Substitutions in a nanobody against a GNAT family acetyltransferase

The target is a GNAT family acetyltransferase from Armatimonadota: MEGMKCARLLIRRWSDSDDVGALTELLHRAYRKHLEANLNFVAATQPPEHTSRRIARGACWIAEREQGIVGTAMLEGPGDDDPNDPPLYRDPSVCVLSQFAVEPRMQGTGIGKALLAKVESEAIRLGAATLALDTSEKATDLIRMYERWGFRFVAFHQWGGNVNYRSVVMSKSLVPPLQE

The starting nanobody, numbered sequentially along the chain: QVQLVESGGGLVQAGGSLRLSCAVSGRILPASALGWFRQAPGKEREFVATIIWGTGSTLYADSVKGRFTISRDTAKNMVFLQMNSLKIEDTALYYCAVDRFPREGTYSEPSAYNYWGQGTQVTVSS

Structure prediction before any mutation:
Amino acid sequence: MEGMKCARLLIRRWSDSDDVGALTELLHRAYRKHLEANLNFVAATQPPEHTSRRIARGACWIAEREQGIVGTAMLEGPGDDDPNDPPLYRDPSVCVLSQFAVEPRMQGTGIGKALLAKVESEAIRLGAATLALDTSEKATDLIRMYERWGFRFVAFHQWGGNVNYRSVVMSKSLVPPLQE
Amino acid sequence: QVQLVESGGGLVQAGGSLRLSCAVSGRILPASALGWFRQAPGKEREFVATIIWGTGSTLYADSVKGRFTISRDTAKNMVFLQMNSLKIEDTALYYCAVDRFPREGTYSEPSAYNYWGQGTQVTVSS
Repeated sequence: MEGMKCARLLIRRWSDSDDVGALTELLHRAYRKHLEANLNFVAATQPPEHTSRRIARGACWIAEREQGIVGTAMLEGPGDDDPNDPPLYRDPSVCVLSQFAVEPRMQGTGIGKALLAKVESEAIRLGAATLALDTSEKATDLIRMYERWGFRFVAFHQWGGNVNYRSVVMSKSLVPPLQE
Repeated sequence: QVQLVESGGGLVQAGGSLRLSCAVSGRILPASALGWFRQAPGKEREFVATIIWGTGSTLYADSVKGRFTISRDTAKNMVFLQMNSLKIEDTALYYCAVDRFPREGTYSEPSAYNYWGQGTQVTVSS
């Protein structure tokens, strides 16, 4: 009957009626394997209040099926002149992809690629010249995935606080609209 | 974080003019929306005008079209509202606001704006 066809995937901007608890649990599930590998990604353990602050500071997209949220990606603007940020993040033409997650049982089905395509198109619409991200140097599967999607290594970075891994900063050049 | 400081309010006779300024600190994306809103005592905050930071595209409330002009100076990180032919009903506390990641179609909605100044009072007398 259904065969290999899936219900329509909807990618949309987060709204105030959405369940931040459900989103936070998705992040926990998607990042659990990294926590088990002794990498303390904030997304693996963050409380819903942290998720709310991220959503409020930037833009959050979700991927949705009939039963609920199956993926997410957040776009944040350039940071303040905080010396603890990577230098790239302080460039006003840079947007940062963060909090990227796909429901583990649904990974490998194109949801992540669709979310990243949406975030890239939104960064272009917002006038960014560069889309950047950071991840653990030890998360080699993530790094390979981002490389396949056109991101390139920029620099290592050590976040402050209790972060127990060194990060890699990666970026992708966006093609700006032609100007007169 | 984005911080906004309005200035230029005051007392003016009907038919007169004022120019409001908004100094913006923090980084603003080209697509960000910067707006002026106003609130008279006992009333809800209402839309006046919005400008898109990078393009300079504008949107005005019907009640101010032809009388008010919003503009910005990207080099000085400032937004302005030139108010001409002022009327008594223009009396209000005027706020500058920013929506850094605007959704399409929400430029006139106060709830879409995340950052607000403290406001500057405009009083129009007869």

All structures and changes in binding described here are predictions, not measurements.

The first variant is R100→L in the binder's CDR3, and the modelled interaction gets weaker. R100 only grazes target R57, G77, P78 and L126, and leucine keeps just the light touches on R57 and L126. Arginine's reach and polar tip may suit the exposed backbone of the target's G77–P78 loop. The starting design remains the template, the best design so far, on which each variant is built.

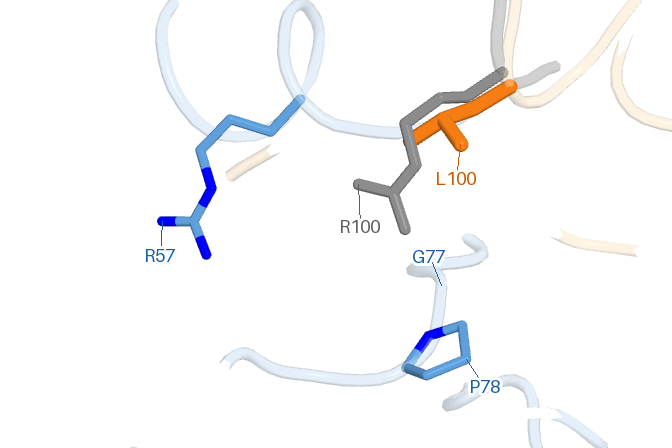
R100→L beside target R57, G77 and P78, with the old side chain gray, the new one orange and target residues blue. Dashes in these pictures mark polar contacts in a single prediction; a bond that most other predictions lack is treated as absent in the text.

R103→F, also in CDR3, has a negative predicted effect. Binder R103 lies against target R13, despite their like charges, and hydrogen bonds to the backbone of target W14. Phenylalanine removes the charge but cannot make a side-chain hydrogen bond. The model cannot place this variant reliably, and it is dropped.

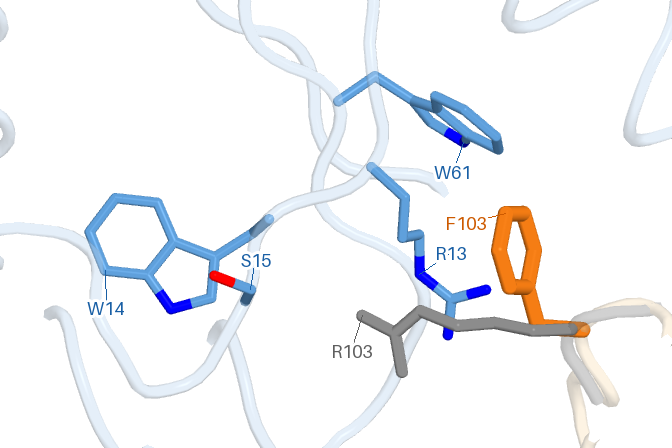
R103→F with target R13, W14, S15 and W61.

With R100→D, the modelled interaction gets much weaker. No dependable binding geometry emerges, so the cause is uncertain, but a short, negative side chain would be a poor partner for the backbone carbonyls around target G77 and P78. The template keeps R100.

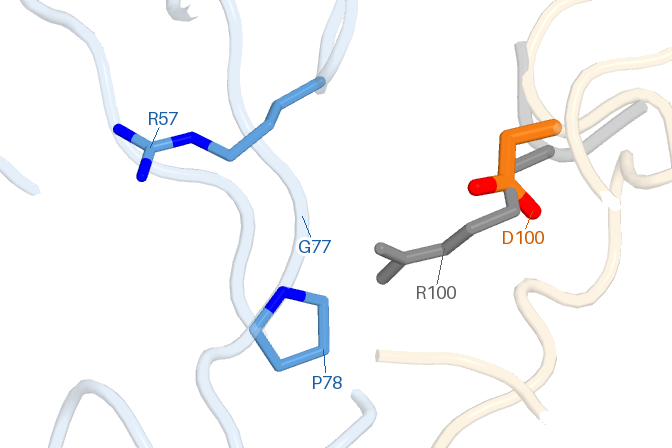
R100→D laid onto the earlier design's pose, near target R57, G77 and P78.

In CDR1, R27→W is predicted to be harmful. The arginine rests against target P78, R90 and P92, forms a salt bridge with D81 and hydrogen bonds to the R90 backbone. Tryptophan keeps both prolines and finds a hydrogen bond to the G79 backbone, but gives up D81 and R90, while binder L29 loses its contact with P78. Covering the prolines is apparently only part of the job, so R27 stays.

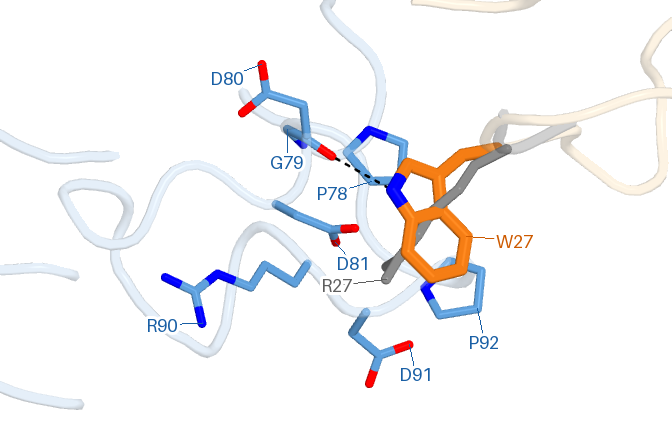
R27→W with target P78, G79, D80, D81, R90, D91 and P92.

For R27→Q/P30→Y, the predicted effect is strongly negative. Glutamine is shorter than arginine and uncharged, and tyrosine puts a large ring where binder P30 sits against target G127. Either could be responsible, and the predicted complex is too uncertain to say. Neither is kept.

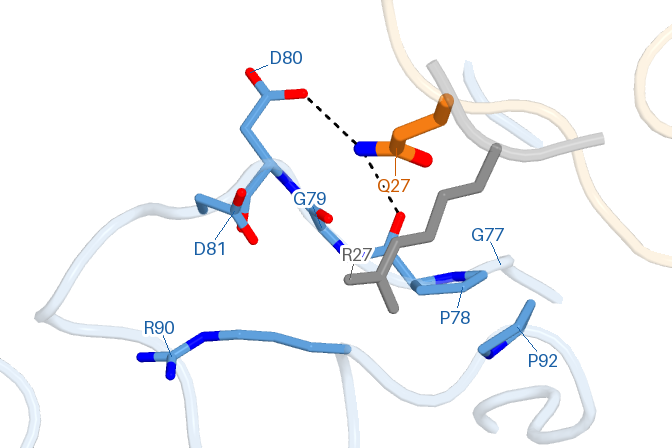
R27→Q with target G77, P78, G79, D80, D81, R90 and P92.

A31→G/F101→Y/E109→L is predicted to be helpful, and it becomes the template. In CDR1, G31 loses alanine's side-chain contact with target L126 but keeps the hydrogen bond between their backbones. In CDR3, Y101 still bonds through its backbone to target R13 and lies against G58, A59 and L126. It trades phenylalanine's packing on E76 and G77 for a hydrogen bond to the G77 backbone. Position 109 has no lasting target contact with either residue.

Elsewhere, binder P102 gains contact with target L126, and binder R27 loses its salt bridge to D81, which therefore seems dispensable. The tyrosine hydroxyl is a plausible source of the gain, but the three substitutions cannot be separated.

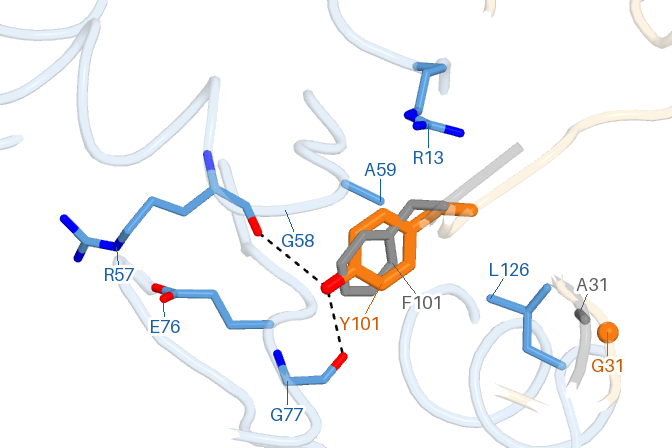
F101→Y and A31→G with target R13, R57, G58, A59, E76, G77 and L126.

I28→V/T55→D, in CDR1 and CDR2, makes the modelled interaction stronger. Neither position holds a steady contact with the target, before or after. However, binder Y101 now also reaches target L75, and binder N114 hydrogen bonds to the backbone of target A56. An indirect effect on how the loops settle is possible, though the contacts do not show how. Both substitutions join the template.

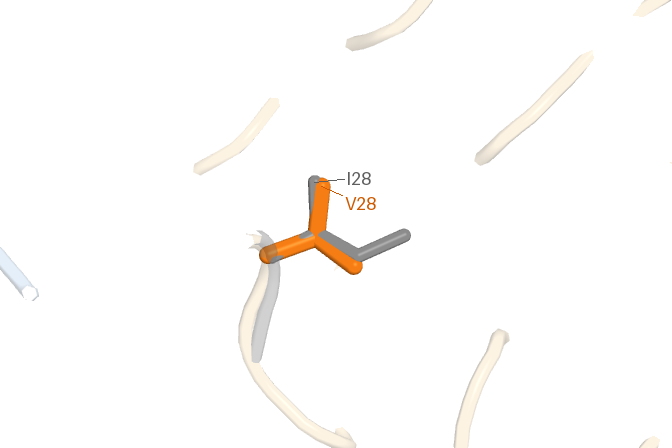
I28→V, with no target residue close enough to be drawn.

G31→F/Y101→F/N114→F is predicted to be very harmful. It adds a bulky ring where binder G31 meets the backbone of target L126, and removes the polar groups with which Y101 and N114 can bond to the G77 and A56 backbones. Phenylalanine at 101 fits in the starting design, which makes the other two more suspect, but there is no trustworthy pose to check. The template is unchanged.

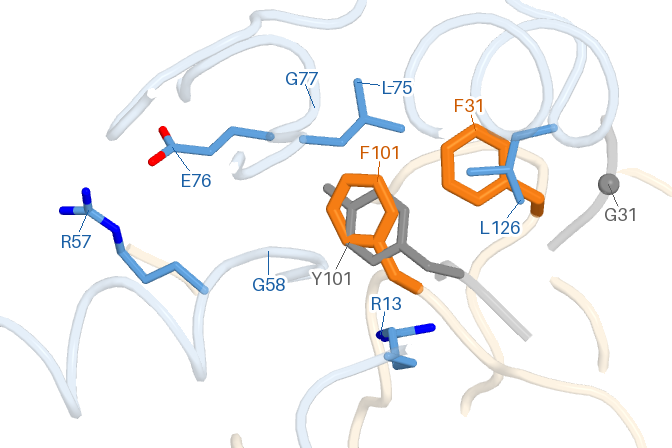
Y101→F and G31→F with target R13, R57, G58, L75, E76, G77 and L126.

R103→E has a positive predicted effect and is carried forward. Glutamate lies against target R13 as arginine did, without putting two positive charges together. The gain comes even though binder N114 loses its bond to target A56. Since phenylalanine fared worse here, removing the positive charge seems insufficient, and a flexible acidic side chain probably suits R13, although no salt bridge appears.

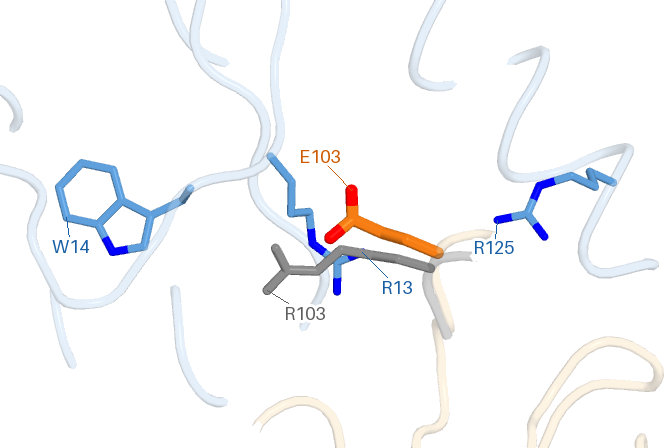
R103→E with target R13, W14 and R125.

R27→L leaves the modelled interaction much weaker. In the current template, R27 lies on target P78 and P92 and hydrogen bonds to the backbones of G79 and R90. Leucine keeps the proline contacts but loses both bonds. The binder also shifts, and its E104 comes away from target R125. This suggests that arginine's hydrogen bonds help set the orientation of the whole nanobody, and R27 is retained.

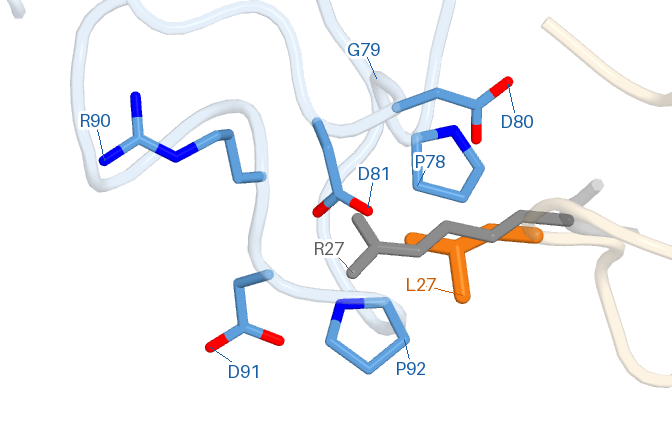
R27→L with target P78, G79, D80, D81, R90, D91 and P92.

The predicted effect of R27→H/P102→D/E103→W is strongly negative. Histidine lacks arginine's reach, aspartate replaces a rigid proline that lies on target L126 and bonds through its backbone to R125, and tryptophan removes the acid beside target R13. The model finds no convincing arrangement, so the loss cannot be assigned to any one of them. All three are discarded.

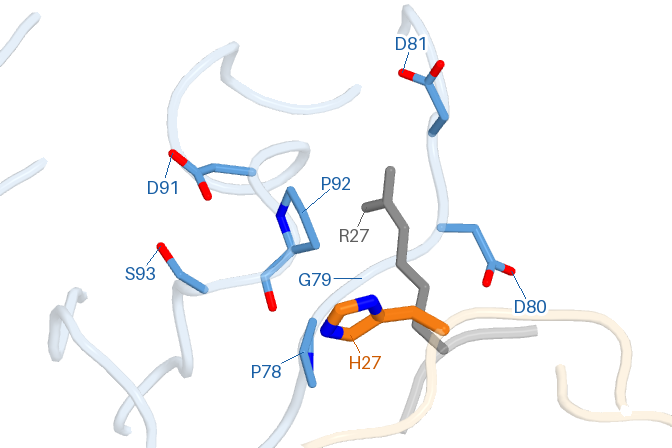
R27→H laid onto the earlier design's pose, with target P78, G79, D80, D81, D91, P92 and S93.

With Y101→R/E103→L, the modelled interaction weakens sharply, and the template stands. Binder Y101 has been covering target G58, A59, L75, E76 and L126. Arginine removes that ring and brings a positive charge near target R13, just as leucine removes the negative one. Both are plausible causes, but the variant's placement is too uncertain to confirm either.

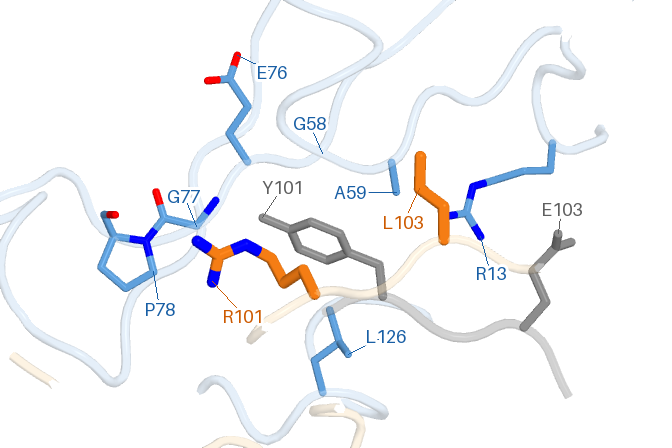
Y101→R and E103→L with target R13, G58, A59, E76, G77, P78 and L126.

P30→R/Y107→R is predicted to be harmful and is not kept. Position 30 exchanges its packing on target G127 for a backbone hydrogen bond with L126. In CDR3, Y107 only brushes target R125, and arginine there makes no steady contact. Binder E104 also loses touch with R125.

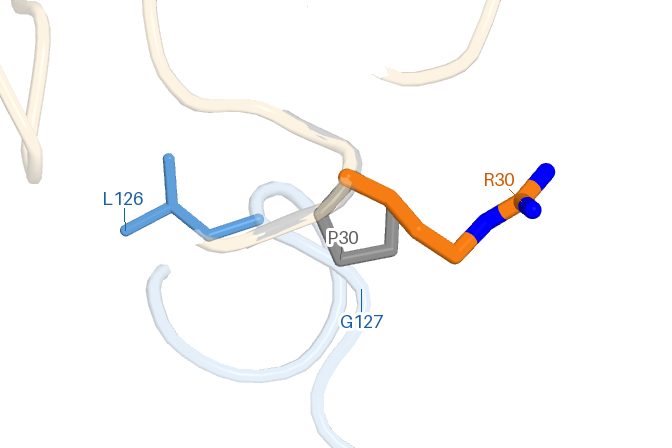
P30→R with target L126 and G127.

V28→I/D55→T/Y101→F, which restores three starting residues, makes the modelled interaction weaker. Positions 28 and 55 again have no steady target contact. F101 keeps tyrosine's packing and the backbone bond to target R13, but loses the hydrogen bond to the G77 backbone, which binder R100 now bonds to instead. That fits a useful role for the hydroxyl, though reversing the earlier helpful pair could also explain the loss. V28, D55 and Y101 stay.

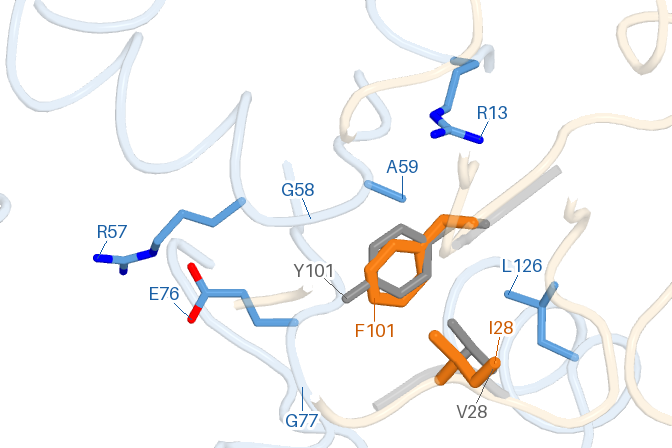
Y101→F and V28→I with target R13, R57, G58, A59, E76, G77 and L126.

P30→R on its own has a negative predicted effect. The backbone hydrogen bond with target L126 again replaces the G127 contact, and binder R27 loses its packing on target P78. Proline, which has no backbone NH, cannot donate such a bond, but its rigidity may hold CDR1 in a more useful shape. The template keeps P30.

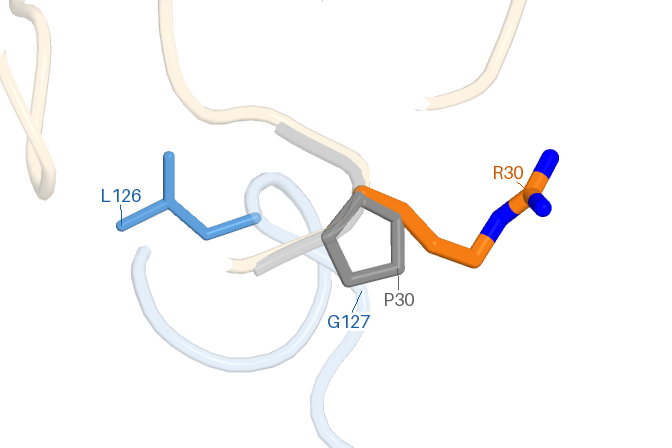
P30→R alone, with target L126 and G127.

P30→F/Y107→T is predicted to be very harmful and is dropped. F30 shows the same pattern as R30: a backbone bond to target L126, no G127 contact, and binder R27 lifted off target P78. T107 also loses the light touch on target R125. The repeated pattern points to the loss of proline, but either substitution could account for the larger drop.

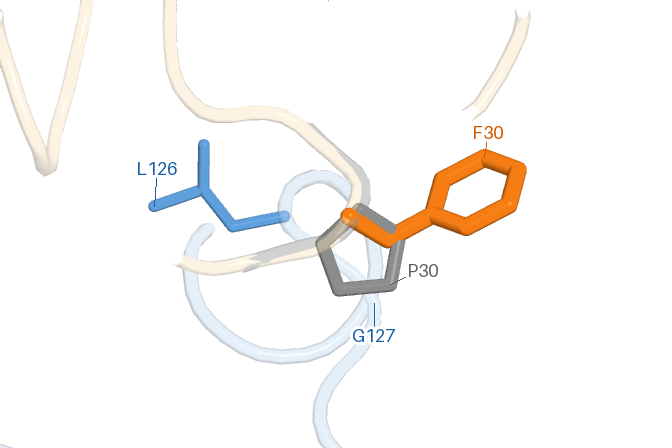
P30→F with target L126 and G127.

The best design carries I28→V/A31→G/T55→D/F101→Y/R103→E/E109→L. It has a confidently modelled interface and is predicted to bind much more strongly than the start.

Its sequence is: QVQLVESGGGLVQAGGSLRLSCAVSGRVLPGSALGWFRQAPGKEREFVATIIWGDGSTLYADSVKGRFTISRDTAKNMVFLQMNSLKIEDTALYYCAVDRYPEEGTYSLPSAYNYWGQGTQVTVSS

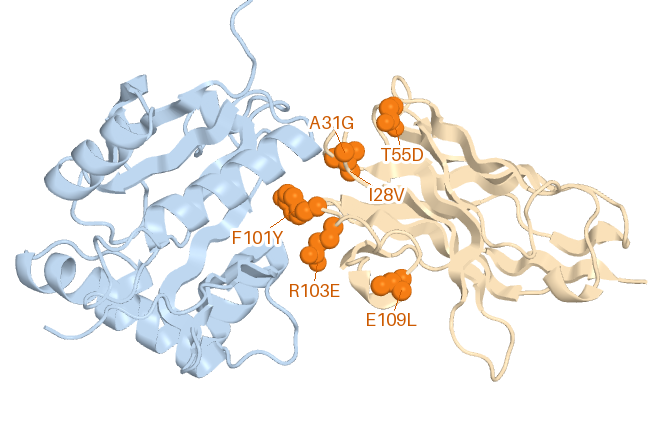
The whole final complex, with the target pale blue, the binder pale orange and side chains that differ from the start as orange spheres.

Against this target, the predictions favor a binder that reaches exposed backbone with CDR1 and CDR3. In CDR1, that means arginine at 27, long enough to lie on target P78 and P92 while bonding to the G79 and R90 backbones. Hydrophobic L29, never varied, packs against target P78, C95, L126 and A128. Proline is preferred at 30 against G127, and a small residue at 31 accompanies the backbone bond to L126.

In CDR3, they favor arginine at 100, which bonds to the target's P78 backbone in the best design, and an aromatic ring at 101, probably best as tyrosine bonding to G77. Binder P102 and E104 hold the target's R125–L126 helix end, and glutamate is preferred at 103 beside target R13. V28, D55 and L109 come along without steady contacts or individual evidence of benefit.

The predictions argue against replacing R27, R100 or P30, and against a positive charge or an aromatic ring at 103. Bulk at 31, arginine at 101, aspartate at 102 and replacing Y107 also look risky, though these were only tried alongside other substitutions.